The problem at this site on the SPOR domain-containing protein from Actinomycetes is its mixed chemistry. Arginines, acidic side chains and nonpolar loop residues share one surface, so a binder has to meet both kinds of charge without burying either one unpaired. The binder here was a nanobody. All structures and changes in binding came from a computer model judging predicted interfaces, and none was measured.

Target sequence: MRRSMRRKEDAMPETWPQRVRYAFSISGDLSERALSVFPELSVSDVPGPYTMLYGPVAGPSELRGLLARFDSLGLVVVEMRRLPD

Starting nanobody: QVQLQESGGGLVQPGGSLRLSCAASGFTFSRREMSWVRQAPGEGREWVSDIEPTGSSIFYADSVKGRFTIARDNVKNTLYLLMDSLKSDDTAVYYCARESIDPGSPGPEIDHWGQGTQVTVSS

Modelled complex:
């Protein structure tokens, strides 16, 4: 377990916004230049063999636009998941 | 080492205004979604507002919408909360918070909190 149940619960607000969010796992380390193409996404600190980008995605048009940007940069998206609200 | 330091709290009369600041260090501020969260005496923590890394999308709790403005300065690594039309119900400790996604979590979490700054609205 990453940490105790009480510490997790103490770290979360009682109210929380409802937004559709996605996480994208990209193969390898992304350069600062590549990351600059996705200024609206957060970059995860979690260690691993992939770079994880995440953030709100308002709808299918925005999702398709993100995927097109990944493709235009030749980035390998190994996982895309919709995050729980 | 991640650090979030709030400032700008104080005592203000109802209808007054206050500007909170949060100085961030130890991480790439411009690549992280940030939020303000408040906690009134004897209550749980209440989410107030979120702002995406570039400021492209901004979200507010209904209780503060139209009165509070979140902003960020990615050159100065500073998060702001401009509070107008303050009411006694706004009295709380205000926390700067960094959002994160953990594997296995049901959704976004707060992985770092500031120390908080007290805002007191009293007649």
């Amino acid at each position: 377990m990453r940490r105790s149940m009480r510490r997790k619960e103490d770290a979360m607000p009682e109210t929380w916004p409802q937004r559709v969010r996605y996480a994208f796992s990209i193969s390898g380390d992304l350069s600062e230049r590549a990351l600059s193409v996705f200024p609206e996404l957060s970059v995860s600190d979690v260690p691993g063999p992939y770079t994880m980008l995440y953030g709100p995605v308002a709808g299918p048009s925005e999702l398709r636009g993100l995927l097109a940007r990944f493709d235009s940069l030749g980035l390998v998206v190994v996982e895309m998941r919709r995050l729980p609200d | 080492q991640v650090q979030l330091q709030e400032s700008g709290g104080g005592l203000v009369q109802p209808g007054g205004s206050l500007r909170l600041s949060c100085a961030a260090s130890g991480f790439t501020f411009s690549r992280r979604e940030m939020s303000w969260v408040r906690q009134a005496p004897g209550e749980g923590r209440e989410w107030v507002s979120d702002i995406e890394p570039t400021g492209s999308s901004i979200f507010y709790a209904d209780s503060v919408k139209g009165r509070f403005t979140i902003a960020r300065d990615n050159v100065k690594n500073t998060l702001y909360l401009l509070m107008d039309s303050l009411k006694s119900d706004d009295t709380a400790v205000y926390y700067c918070a960094r959002e994160s996604i953990d594997p296995g979590s049901p959704g976004p979490e707060i992985d770092h909190w500031g120390q908080g700054t007290q805002v007191t609205v009293s007649s």

Numbering runs sequentially along each chain, with no antibody scheme. Each trial was compared with the parent sequence, meaning the best design up to that point.

## Trial 1: D102E

In the modelled complex, the D102E variant bound less favorably than the parent sequence. Asp102 in CDR3 had only grazed the target's Val46, and the variant could not be placed reliably. Glutamate keeps the charge and adds one methylene, and so faint a contact did not explain the loss.

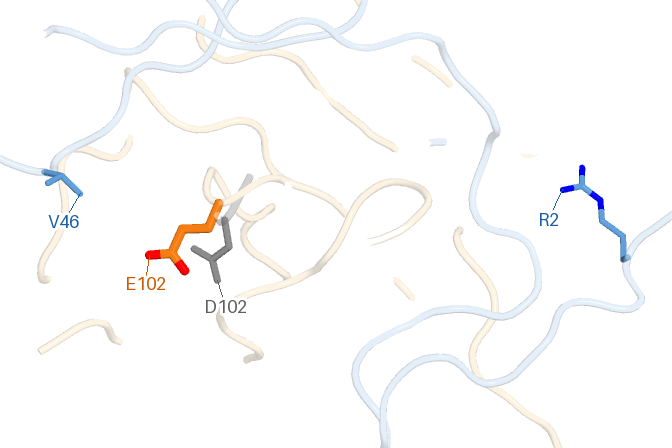
D102E near target Arg2 and Val46, with the old side chain in gray, the new one in orange and target residues in blue. The close-ups each come from a single predicted structure, whose polar contacts are dashed; the text goes by what most predictions agree on, which may be fewer bonds.

## Trial 2: E33W

Here E33W lowered predicted binding. Glu33 in CDR1 had formed salt bridges with the target's Arg19 and Arg21, plus a backbone hydrogen bond to Ser42. No dependable pose emerged with tryptophan, probably because a bulky neutral ring cannot replace a carboxylate between two arginines.

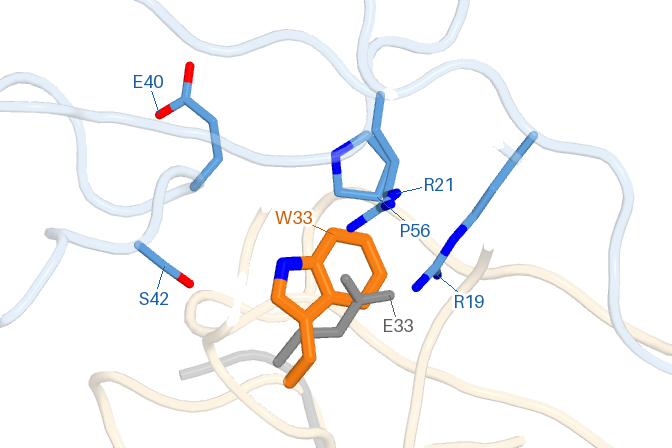
E33W with target Arg19, Arg21 and Ser42.

## Trial 3: R31I

The computed effect of R31I on binding was detrimental. Arg31 in CDR1 had made a salt bridge with target Glu32, hydrogen-bonded to the Leu35 backbone, lain against Leu35 and Val43, and paired backbones with Val43. The variant's placement was uncertain, but isoleucine can supply neither the charge nor the side-chain hydrogen bond.

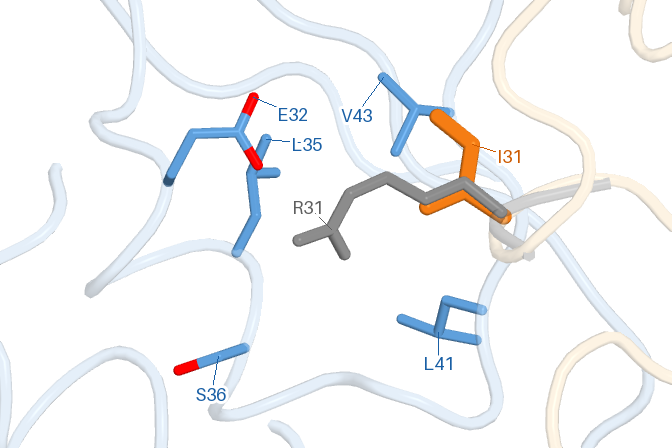
R31I laid onto the parent's pose, beside target Glu32, Leu35 and Val43.

## Trial 4: R31W and P108V

R31W and P108V were examined together, and predicted binding was diminished. Tryptophan removed the charge facing target Glu32, while valine replaced a CDR3 proline that had rested on target Trp16 and Arg21. The model found no convincing arrangement, and the loss could not be assigned to either edit alone.

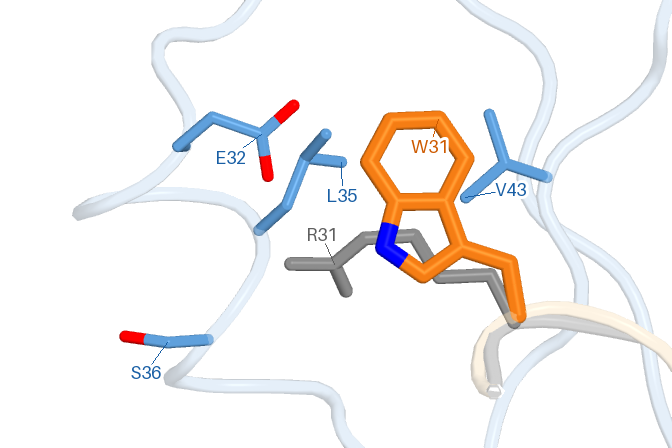
R31W laid onto the parent's pose, beside target Glu32, Leu35 and Val43.

## Trial 5: F59Q

The takeaway for F59Q was that modelled binding deteriorated. Phe59 in CDR2 had lain against target Arg19, and aromatic rings make good partners for arginine. The new contacts were unresolved, but losing that flat face was a plausible cause.

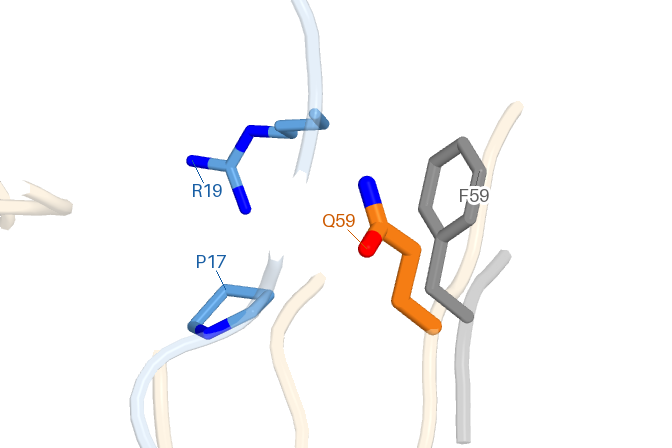
F59Q with target Pro17 and Arg19.

## Trial 6: R31V

The expected effect of R31V was weaker binding. Valine, like isoleucine, is branched and uncharged, and it too gave no reliable pose. Nonpolar surface near target Leu35 and Val43 apparently could not make up for arginine's reach to Glu32.

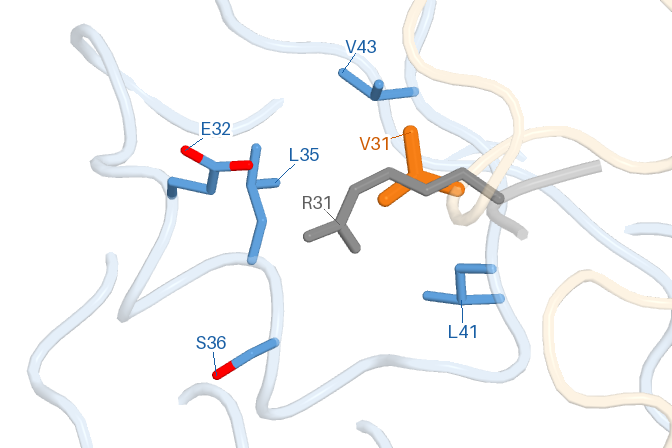
R31V with target Glu32, Leu35 and Val43.

## Trial 7: T54I

In the modelled complex, the T54I variant bound about as favorably as the parent sequence. Thr54 in CDR2 had touched target Pro39, and isoleucine reached Glu40 as well. Elsewhere, binder Asp102 gained a backbone hydrogen bond to target Arg81, while binder Asp50 lost its salt bridge to target Arg21. These changes may have cancelled, and the edit was not kept.

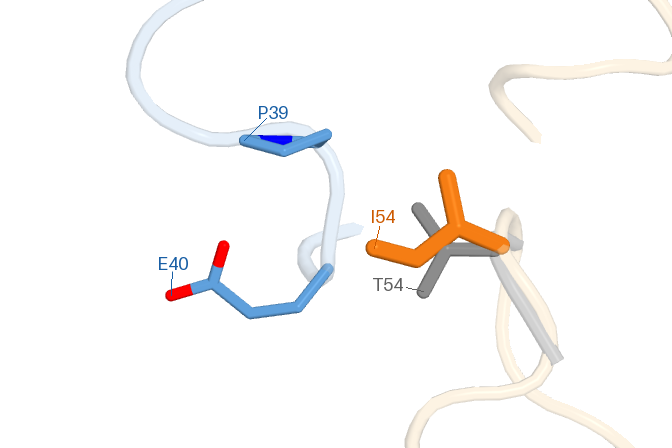
T54I with target Pro39 and Glu40.

## Trial 8: P53W

Here P53W reduced predicted binding. Pro53 in CDR2 had nestled against the target loop at Glu40, Leu41 and Ser42. The variant had no trustworthy pose, and tryptophan may have been too large for that fit or lacked proline's hold on the backbone.

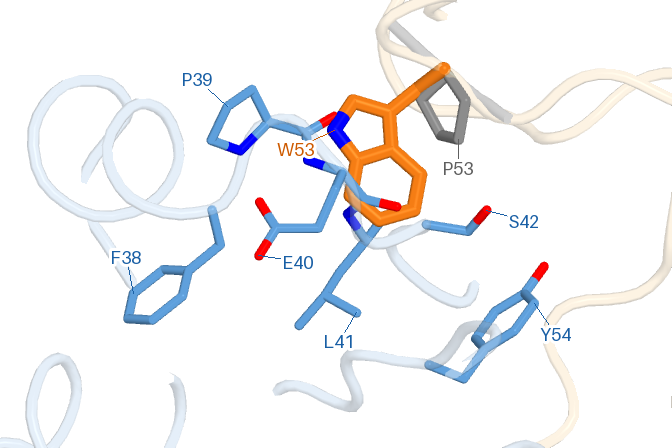
P53W laid onto the parent's pose, beside target Glu40, Leu41 and Ser42.

## Trial 9: F59E

The effect of F59E on computed binding was unfavorable. Glutamate might look like a natural partner for target Arg19, yet no well-defined complex resulted. Together with F59Q, this suggested that ring packing served better here than a flexible polar group, even an oppositely charged one.

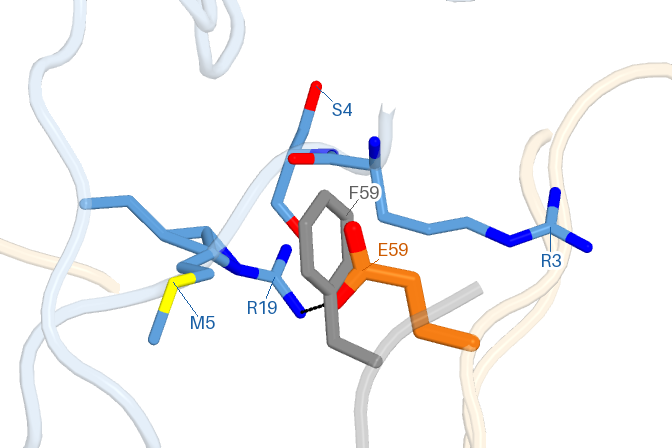
F59E with target Arg3, Ser4, Met5 and Arg19.

## Trial 10: S100L

When S100L was examined, predicted binding was diminished. Ser100 in CDR3 had only brushed target Tyr54, and the leucine variant's position stayed uncertain. Crowding within the loop was possible, but the contacts did not settle the cause.

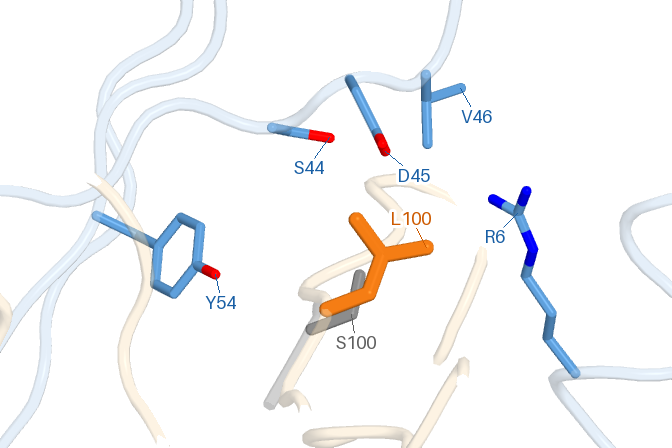
S100L with target Ser44, Asp45, Val46 and Tyr54.

## Trial 11: P53Q

For P53Q, the upshot was that modelled binding worsened. As with tryptophan, the model could not settle on a pose. Two such different replacements faring poorly suggested that proline's compact, rigid ring suited the target's Glu40 to Ser42 stretch.

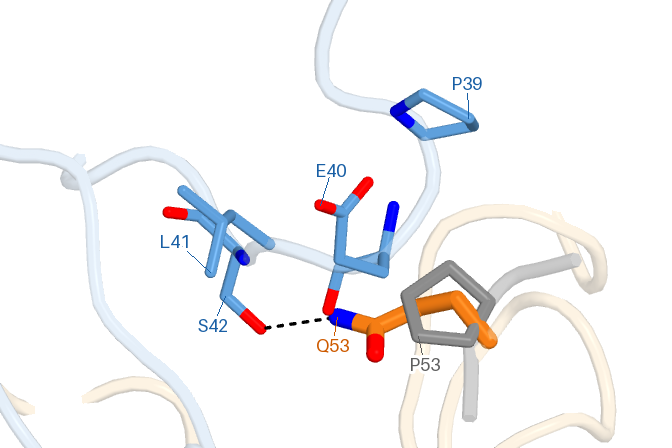
P53Q with target Pro39, Glu40, Leu41 and Ser42.

## Trial 12: R31T

R31T was expected to make binding weaker. Threonine can form hydrogen bonds, but it is short and neutral, and its contacts could not be established. Every replacement for binder Arg31 lacked the long, positive side chain that had met target Glu32, which was the simplest shared explanation.

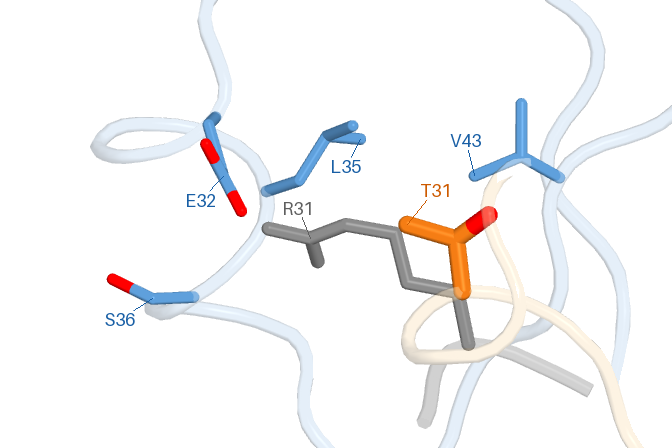
R31T with target Glu32, Leu35 and Val43.

## Trial 13: D50Y and G107M

In the computed complex, the variant with D50Y and G107M bound less favorably than the parent sequence. Asp50 in CDR2 had formed salt bridges with target Arg19 and Arg21, whereas Gly107 in CDR3 had scarcely reached target Pro84. Lost charge pairing or reduced loop flexibility could have been responsible, but with two edits and no clear pose, neither was isolated.

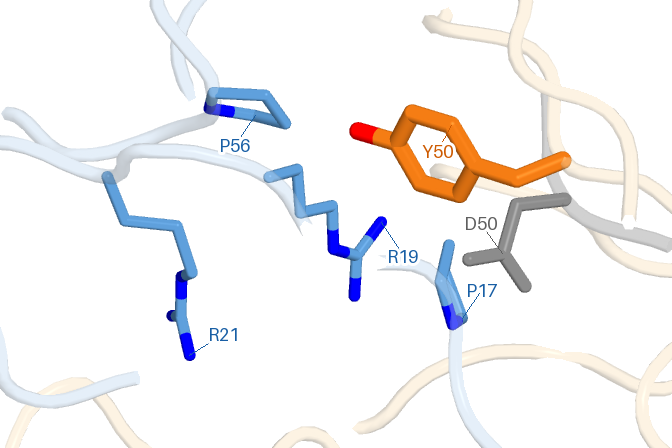
D50Y with target Pro17, Arg19, Arg21 and Pro56.

## Trial 14: I110L

Here I110L raised predicted binding. Ile110 in CDR3 had contacted target Trp16, and leucine kept that contact while adding Met12 and Pro13. Framework Trp47 also gained contact with target Trp16, although binder Asp50 lost its bridge to target Arg21. Moving the side-chain branch one carbon outward probably gave a better fit against this nonpolar loop. The variant became the parent sequence.

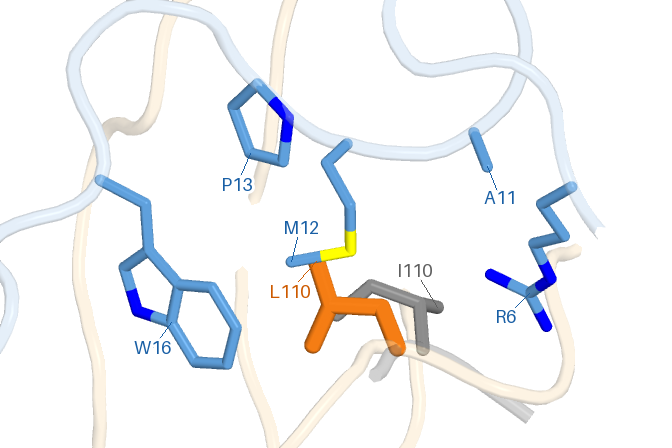
I110L with target Met12, Pro13 and Trp16.

## Trial 15: R98N

The predicted effect of R98N on binding was severely detrimental. Arg98 in CDR3 had formed a salt bridge with target Asp45, which short, neutral asparagine cannot reproduce. No credible pose remained, and the size of the drop suggested that this pair was an important anchor. Arg98 stayed.

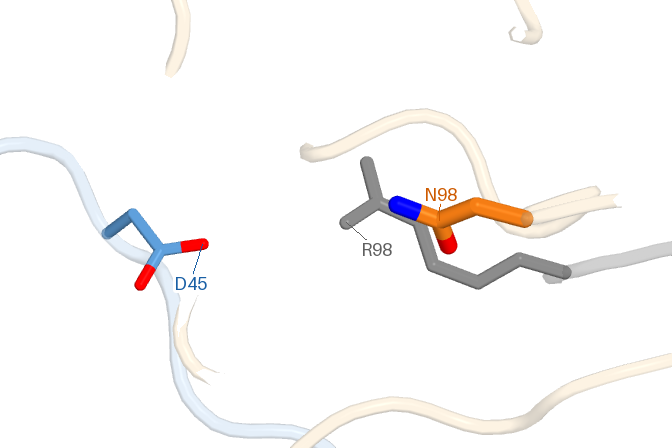
R98N with target Asp45.

## Trial 16: T54N

T54N was examined next, and modelled binding was enhanced. In this parent, Thr54 had touched target Pro39 and hydrogen-bonded to its backbone. Asn54 made a backbone-to-backbone hydrogen bond with Pro39 and rested against both Pro39 and Glu40. Binder Asp50 regained its bridge to target Arg21, and binder Pro103 met target Met52.

Isoleucine had also reached Glu40, without benefit in the earlier parent, so the gain may have come from the backbone geometry that asparagine allows in turns. T54N was carried forward with I110L.

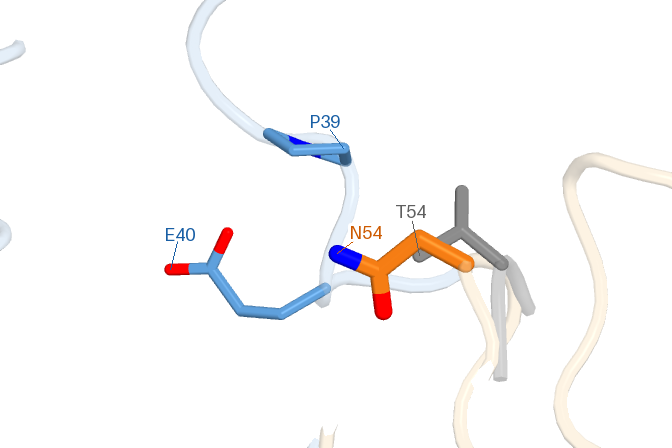
T54N with target Pro39 and Glu40.

## Trial 17: E52N and D102S

The takeaway for E52N with D102S was that predicted binding improved. Glu52 in CDR2 had only skirted target Glu40 and Pro56, whereas Asn52 hydrogen-bonded to the Glu40 backbone, perhaps also relieving repulsion between two acids. Binder position 102 stayed marginal, with aspartate grazing target Val46 and Arg81 and serine grazing only Arg81.

Elsewhere, binder Arg32 traded a hydrogen bond to target Tyr54 for one to the Val43 backbone, and binder Ile101 gained a backbone hydrogen bond to target Ser44. Binder Asp50 and Glu99 lost packing against target Arg19 and Arg21, respectively. Both edits were kept, though neither could be credited alone.

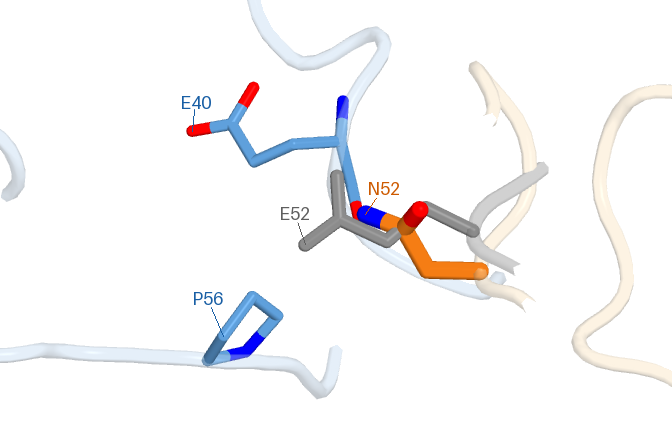
E52N with target Glu40 and Pro56.

## What the predictions favor

The best design carried E52N, T54N, D102S and I110L. It was predicted to bind far better than the start, and its interface was modelled with confidence.

Final nanobody: QVQLQESGGGLVQPGGSLRLSCAASGFTFSRREMSWVRQAPGEGREWVSDINPNGSSIFYADSVKGRFTIARDNVKNTLYLLMDSLKSDDTAVYYCARESISPGSPGPELDHWGQGTQVTVSS

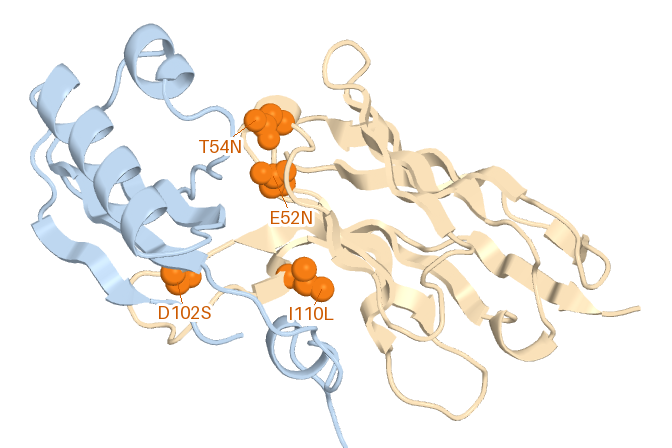
The whole final complex, with the target in pale blue, the binder in pale orange and side chains that differ from the start as orange spheres.

The predictions favor a binder that answers each charged patch. That means arginine at 31 for target Glu32, arginine at 32 for target Asp45, and acids at 33, 50 and 99 for the target's Arg19 and Arg21, although 32 and 99 were never edited and 50 never alone. Binder Arg98 is also worth keeping: replacing it caused the largest predicted loss, even though its salt bridge was not among the final contacts.

Around those charges, the models prefer a compact Asn52, Pro53 and Asn54 turn against the target's Pro39 to Ser42 loop, and an aromatic ring at 59 against target Arg19. Binder Trp47 and Leu110 cover the nonpolar target loop from Met12 to Pro17, while binder Ile101 meets target Met52, Tyr54 and Leu83. The changes to avoid are neutralizing paired charges, replacing Pro53, making position 59 polar, and enlarging the lightly contacting side chains at 100 and 102.